Engineer: The target is cold shock-like protein CspC from Escherichia coli: AKIKGQVKWFNESKGFGFITPADGSKDVFVHFSAIQGNGFKTLAEGQNVEFEIQDGQKGPAAVNVTAI

The starting antibody Fv, numbered sequentially along each chain, is: VH: QVQLVESGGGVVRPGRSLRLSCAASGFTFSDDYMNWVRQAPGKGLEWVAYIFEGGDRSYYRDSVKGRFTISRDDSKNTLYLQMNSLRTEDTAVYYCARLEFFILGGDHVALIMDVWGLGTTVTVSS VL: DIVMTQSPLSLSVTPGEPASISCRSSQSLYDKHQGNLLDWYLQKPGHSPQLLIYLVSNRFSGVPDRFSGSGSGTEYTLKISRVEAEDVGVYYCMQSLSAQYTFGQGTKLEIK

The two are predicted to dock like this:
């Protein structure tokens, strides 16, 4: 199910960061490869996003991350 | 057995080119970022470049930008460093290293060079 | 570039005695989200480097608990509580705050 949240931080040169879900649940790891769209995949602190949570090799992570 | 093995070093004159290779085994190469780090004779460590998994993005130390190109071929589990316009100050042992990340408690992420190769020697001299 | 300055550049230690290595950065390594981005590496004679400590104080897998790290901001310390013969080599601090990663110049540890 899609979840709304706000980017807590994203480090462009490392390609990862965290999203704070709007529903108050635990912050979620996001990797640049999960960002939808064409072009340079990055996120800005405070940016509003929709995403899903999926268990991965390194624990739960955001997937299908889109700007809203 | 996680292993990285560099090759392609040699002795060349200034202005020439070399291509270094780093063969990876024992892990899923395509999932990891990769690094080149060098060490001039009798000197300390100096980061050179890293490349994201998939190869979409790379970063270089300023002194090699425009001359060196880091690349990867995930089908061959191989990292490359194309070194053009070589200078005497590029003389060093070149190490490849896996750049691994993992999540610590909270929202901390460690990004570390946990596996290193044995190095290959590049000598640039006239 | 963030300049990393180590001291001492060389030390000679009697086996069983403690050792302390300092690392100073030209600017704070503190990130408000990720903390202090400072790691320690060891290069044993004739070997490639190996990770010892990441994010100031976390020992990497297989690193003995006689190694410890501390510090914040611009000043960091690596301590070895009881030096052993296998600890000989060159110790490097490294910052990863900037994409232009930089190492300290190294501290050579020898047995007296």

Analyst: All structures are modelled, and their effects on binding are predicted, not measured.

Engineer: Heavy-chain Arg57 touches target Glu12, Phe40 and Lys41, while heavy-chain Asp107 touches Lys8, Trp9 and Phe18. What do R57W and D107L do?

Analyst: Predicted affinity holds steady. Both replacements pack against the target but give up polar bonds. Removing the repulsion between Asp107 and target Asp27 may compensate.

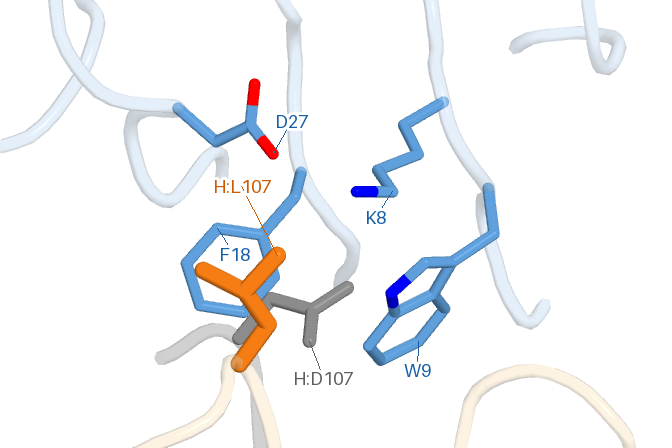
Heavy-chain D107L, old side chain gray and new orange, with target Lys8, Trp9, Phe18 and Asp27 in blue. Dashes in these pictures mark polar contacts in a single prediction; only those that persist from model to model count as bonds in the text.

Engineer: What about heavy-chain E53W, R57V and Y59S with light-chain A99T? Glu53 touches target His31, Tyr59 rests on Ser13, and Ala99 grazes it.

Analyst: This variant comes out behind in the prediction. Trp53 reaches target Phe29, but Ser59 loses contact and Val57 cannot make arginine's hydrogen bonds to the target backbone. No single cause is isolated.

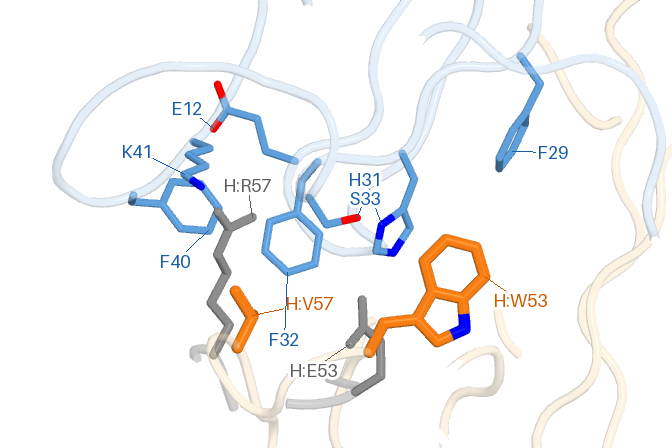
Heavy-chain R57V and E53W with target Phe29, His31, Phe32 and Phe40.

Engineer: And heavy-chain Y59N with light-chain S96Q? Ser96 hydrogen-bonds to target Lys14 through its own backbone.

Analyst: The prediction is about level. Gln96 adds a hydrogen bond to Lys14, possibly offsetting the lost packing on target Ser13.

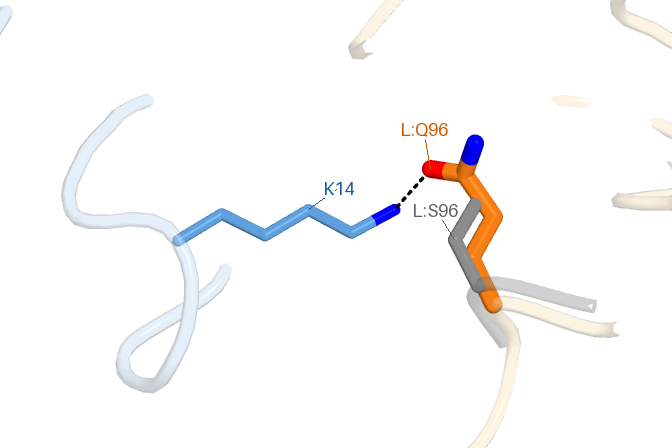
Light-chain S96Q with target Lys14.

Engineer: Heavy-chain Phe52 lies against target Ser13, Lys14, Gly15 and Phe32. Suppose F52Y accompanies light-chain S96Q?

Analyst: Predicted affinity is lower. Tyr52 adds hydrogen bonds to the target backbone, but the CDR-H3 loop loses some packing on target Phe16, Phe29 and His31, which may matter more.

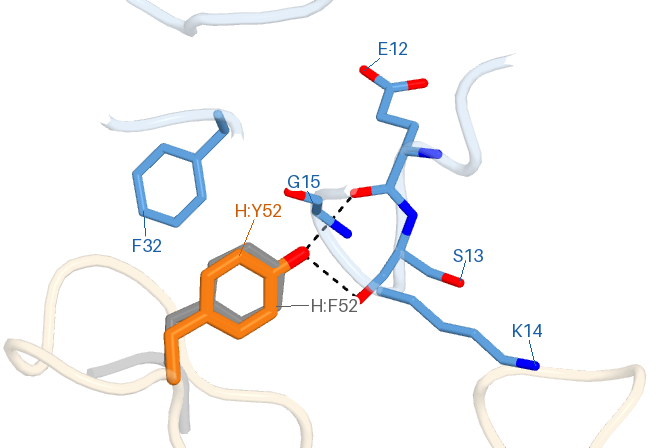
Heavy-chain F52Y with target Glu12 through Gly15 and Phe32.

Engineer: Next are heavy-chain Y33S, Y50Q, R57H and F101E. Tyr33 hydrogen-bonds to target Lys14 and His31, Tyr50 to Ser13, and Phe101 covers Phe16, Phe29, His31 and Lys58.

Analyst: Predicted affinity barely moves. Ser33 and Gln50 lose contact, while Glu101 forms a salt bridge with target Lys58. The contacts don't fully explain this tolerance.

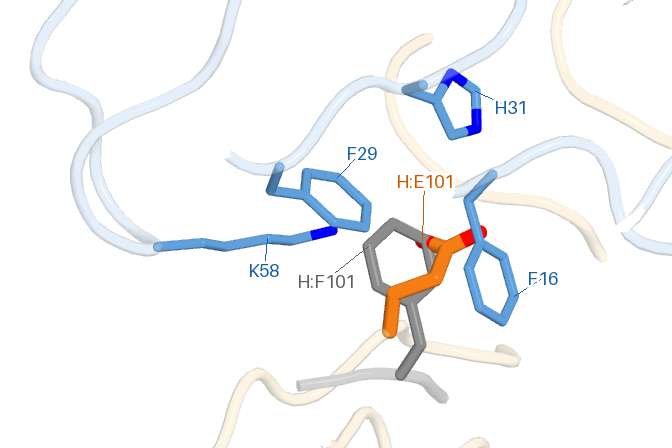
Heavy-chain F101E with target Phe16, Phe29, His31 and Lys58.

Engineer: How do heavy-chain F52R, E53H and D107W fare with light-chain H33I? His33 sits against target Lys8 and Trp9.

Analyst: They are predicted to destabilize the complex. Arg52 hydrogen-bonds to the target backbone but stops packing on Ser13 through Gly15, and Ile33 loses target Lys8. Reduced packing may contribute.

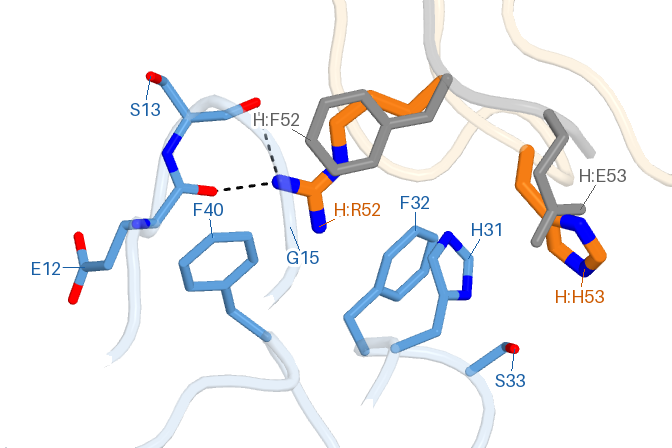
Heavy-chain F52R and E53H with target Glu12, Ser13, His31 and Phe32.

Engineer: Heavy-chain Val109 nestles among target Trp9, Phe16, Phe18 and Phe29, whereas heavy-chain Asp31 has no lasting contact. What of heavy-chain D31N, R57V, F101W and V109W?

Analyst: Predicted affinity is far lower. Both tryptophans retain their target partners, but Val57 disengages and light-chain Lys32 loses its salt bridge to target Glu45. The added bulk may shift the interface.

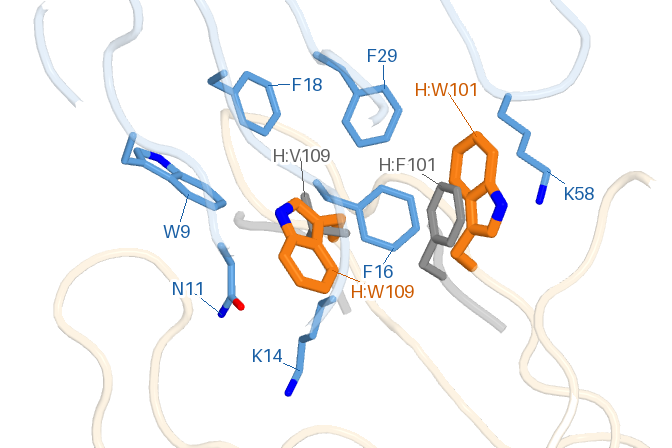
Heavy-chain V109W and F101W with target Trp9, Phe16, Phe18 and Phe29.

Engineer: On that same aromatic patch, what about heavy-chain F101N and V109I?

Analyst: The pair comes out behind in the prediction. Ile109 keeps valine's contacts, but Asn101 touches only target Phe16. Losing Phe29 and Lys58, which even Glu101 retains, is a plausible cost.

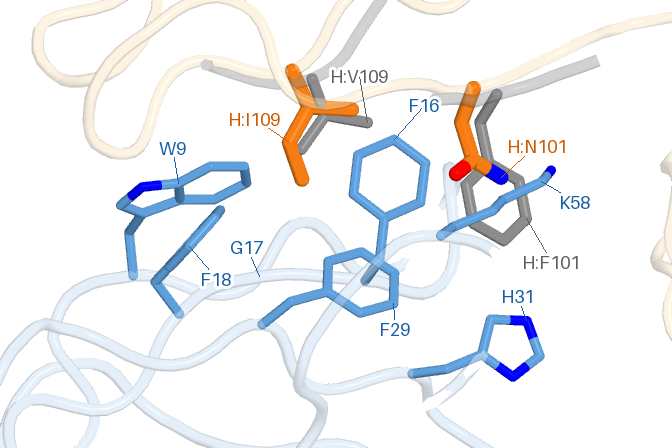
Heavy-chain V109I and F101N with target Trp9, Phe16, Phe29 and Lys58.

Engineer: Heavy-chain Leu111 touches target Lys14 and Phe16, while heavy-chain His108 has no regular partner. What do H108K and L111F do?

Analyst: They are predicted to stabilize the complex, and this variant becomes the template. Lys108 makes no lasting contact and Phe111 keeps leucine's partners. Its ring may fit target Phe16 better, though neither substitution is isolated.

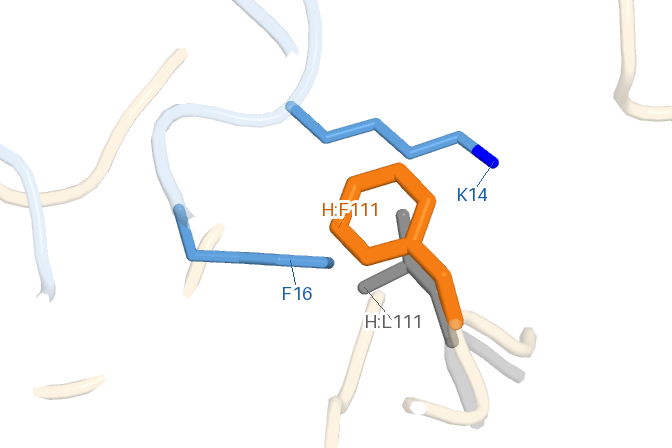
Heavy-chain L111F with target Lys14 and Phe16.

Engineer: Light-chain Gln34 rests on target Trp9. How does Q34E fare with heavy-chain F101Y?

Analyst: It comes out slightly ahead in the prediction, and both join the template. Tyr101 preserves the ring's contacts. Glu34 adds a hydrogen bond to target Asn11 and a salt bridge to Lys14, so complementary charge may help.

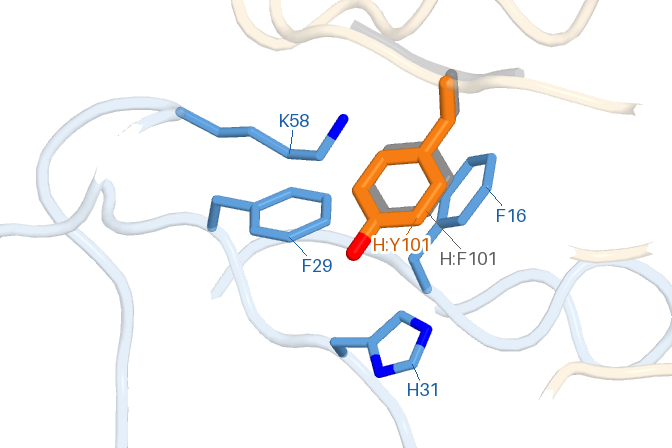
Heavy-chain F101Y with target Phe16, Phe29, His31 and Lys58.

Engineer: And heavy-chain F52W with D56Y, where Asp56 only brushes target Phe32?

Analyst: Predicted affinity is similar, so the template stays. Trp52 keeps the packing and Tyr56 reaches target Phe32, Gly39 and Lys41, but losses at heavy-chain Glu53 and Arg57 may cancel that.

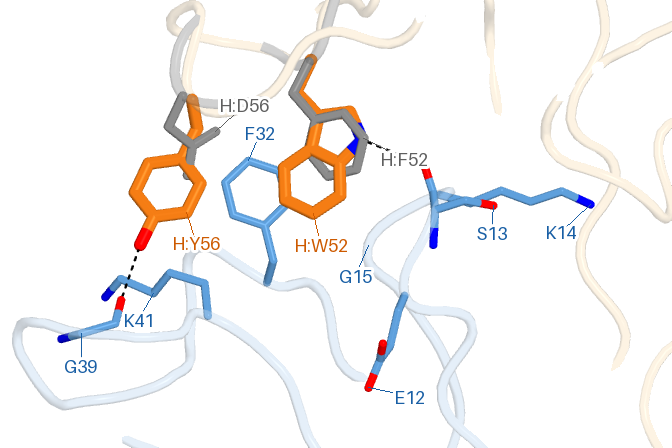
Heavy-chain F52W and D56Y with target Ser13, Phe32, Gly39 and Lys41.

Engineer: Heavy-chain Asp107 pairs with target Lys8 but sits near Asp27. What if D107S comes with the light-chain reversion E34Q?

Analyst: The prediction is about even, and neither is kept. Ser107 hydrogen-bonds to both target residues without charge repulsion, perhaps balancing the bonds Gln34 loses to target Asn11 and Lys14.

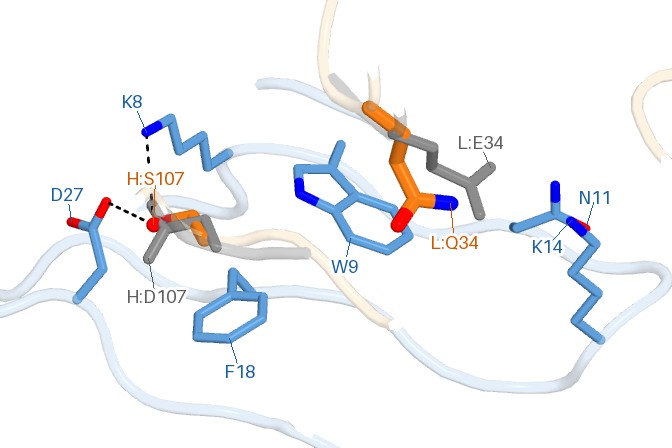
Heavy-chain D107S and light-chain E34Q with target Lys8, Asn11, Lys14 and Asp27.

Engineer: Next come heavy-chain E53Q and F111I. Glu53 touches target His31 and Phe32, and Phe111 touches Lys14 and Phe16.

Analyst: Predicted affinity is essentially unchanged. Gln53 adds a hydrogen bond to His31 and Ile111 keeps both partners, so a ring at 111 may be dispensable.

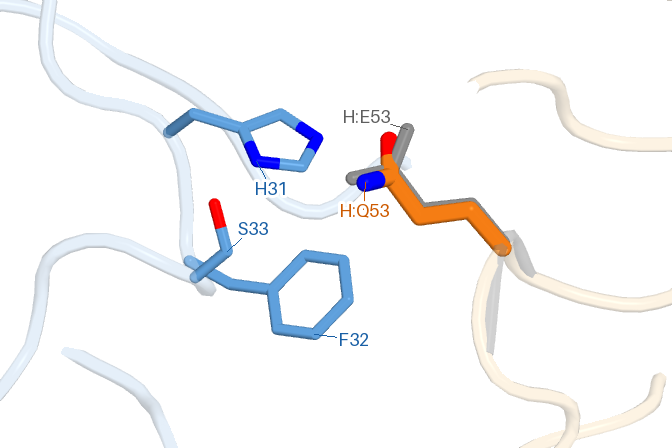
Heavy-chain E53Q with target His31, Phe32 and Ser33.

Engineer: What about heavy-chain Y59S and light-chain K32H, at the contacts with target Ser13 and Glu45?

Analyst: They are predicted to destabilize the complex. Both contacts disappear. Since an earlier variant tolerates losing Tyr59, the salt bridge is the likelier cost.

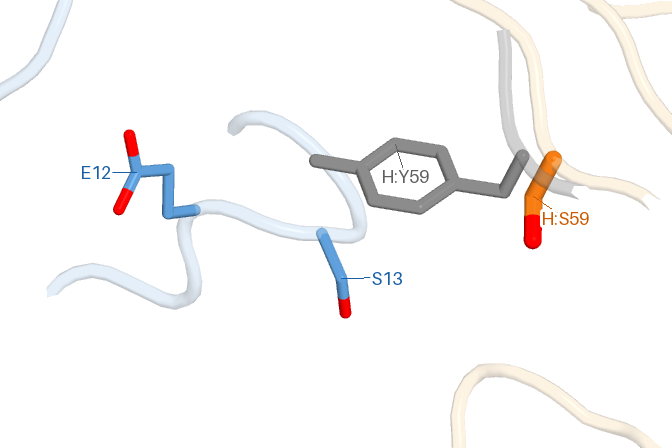
Heavy-chain Y59S with target Glu12 and Ser13.

Engineer: Light-chain Ser96 and Tyr101 now only graze target Lys14. What do light-chain S96D and Y101W do with heavy-chain E53P and D107S?

Analyst: Predicted affinity is slightly higher, and all four enter the template. Asp96 forms a salt bridge with target Lys14, and Ser107 again bonds to Lys8 and Asp27. Pro53 and Trp101 make little or no contact, so better charge matching is a plausible reason.

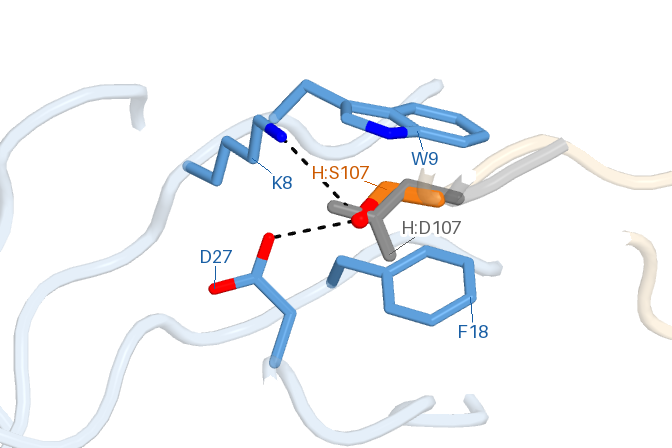
Heavy-chain D107S with target Lys8, Trp9, Phe18 and Asp27.

Engineer: How about heavy-chain Y33I and V109F? Tyr33 still bonds to target Lys14 and His31, and Val109 touches Trp9, Phe16 and Phe29.

Analyst: This variant falls far behind in the prediction. Ile33 loses both hydrogen bonds, and Phe109 trades target Phe29 for Lys14. Replacing Tyr33 is tolerated in an earlier variant, which points toward crowding at 109.

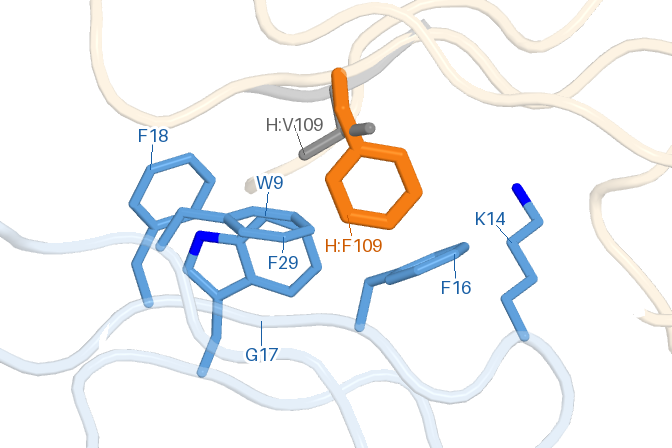
Heavy-chain V109F with target Trp9, Lys14, Phe16 and Phe29.

Engineer: And heavy-chain Y33M, R57V, S107I and V109Y? Ser107 hydrogen-bonds to target Lys8, Trp9 and Asp27.

Analyst: They are predicted to destabilize the complex greatly. Val57 and Ile107 disengage, Met33 makes no hydrogen bonds, and Tyr109 loses target Trp9. Lost polar bonds may compound a poorly fitting ring.

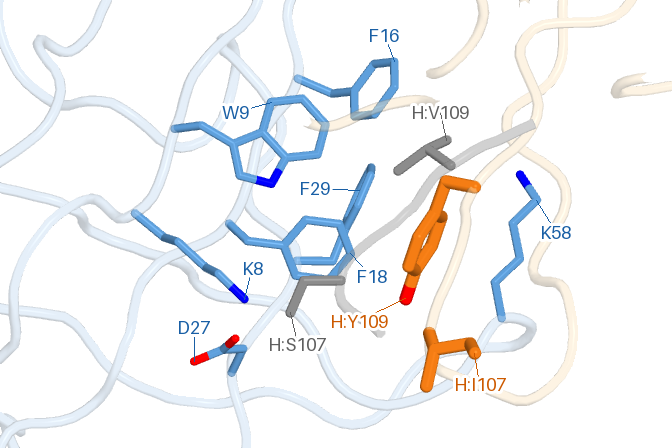
Heavy-chain V109Y and S107I with target Lys8, Trp9, Phe16 and Asp27.

Engineer: Heavy-chain Tyr50 bonds to the backbone of target Ser13. What happens with heavy-chain Y50L and S107V?

Analyst: Predicted affinity is lower. Leu50 loses contact and Val107 only skims target Phe18. Both lack the hydroxyls of their predecessors, a likely cost.

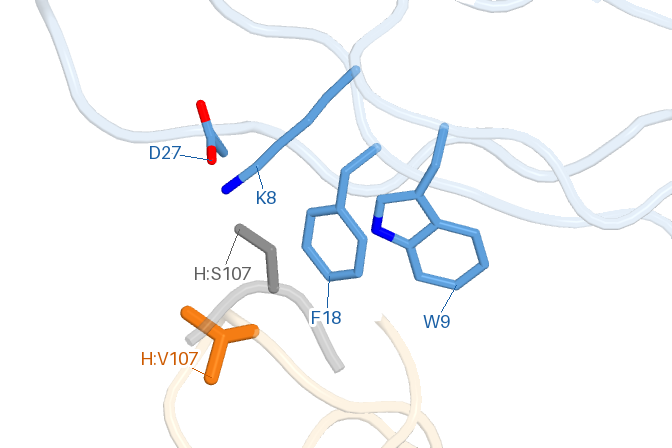
Heavy-chain S107V with target Lys8, Trp9, Phe18 and Asp27.

Engineer: What about heavy-chain Y33H and S107Q, both at hydrogen-bonding positions?

Analyst: They come out behind in the prediction. His33 keeps only the bond to the backbone of target Lys14, and Gln107 only packing on Phe18. Polarity apparently isn't enough without suitable geometry.

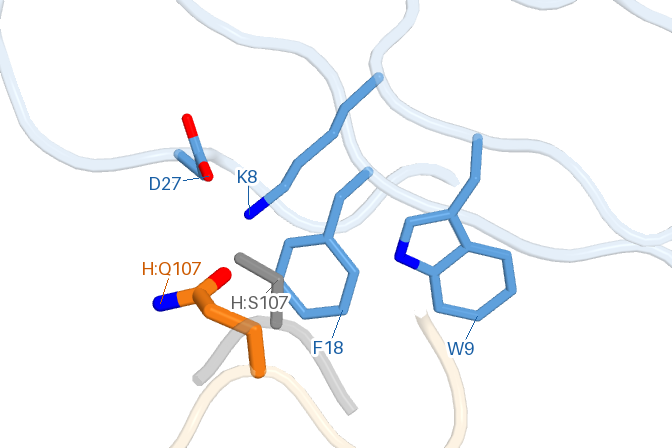
Heavy-chain S107Q with target Lys8, Trp9, Phe18 and Asp27.

Engineer: Which design is best overall?

Analyst: The template carrying heavy-chain E53P, F101Y, D107S, H108K and L111F with light-chain Q34E, S96D and Y101W. Its predicted affinity is far higher than the starting design's, and its interface is modelled confidently: VH: QVQLVESGGGVVRPGRSLRLSCAASGFTFSDDYMNWVRQAPGKGLEWVAYIFPGGDRSYYRDSVKGRFTISRDDSKNTLYLQMNSLRTEDTAVYYCARLEYFILGGSKVAFIMDVWGLGTTVTVSS VL: DIVMTQSPLSLSVTPGEPASISCRSSQSLYDKHEGNLLDWYLQKPGHSPQLLIYLVSNRFSGVPDRFSGSGSGTEYTLKISRVEAEDVGVYYCMQDLSAQWTFGQGTKLEIK

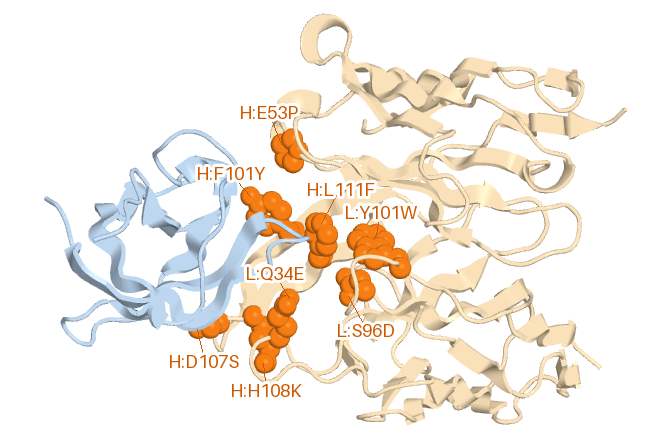
The final complex, target pale blue and binder pale orange, with changed side chains as orange spheres.

Engineer: What does this target want from a binder?

Analyst: The predictions favor covering its aromatic patch with heavy-chain tyrosine at 101, isoleucine at 103, compact valine at 109 and a hydrophobic residue such as phenylalanine at 111. Alongside, they favor small, neutral heavy-chain Ser107, which can bond to both target Lys8 and Asp27.

They also favor matched charges, with light-chain Glu34 and Asp96 around target Lys14, light-chain Lys32 facing Glu45, and heavy-chain Glu100 facing Lys58. Heavy-chain Phe52 supplies packing, while heavy-chain Tyr33, Tyr50 and Arg57 bond to the target backbone, though one variant tolerates losing those three.

Because substitutions come in groups, these preferences are inferences. The predictions argue against giving up the hydrogen bonds of heavy-chain Ser107 or the salt bridge of light-chain Lys32, and above all against a large aromatic ring at heavy-chain 109.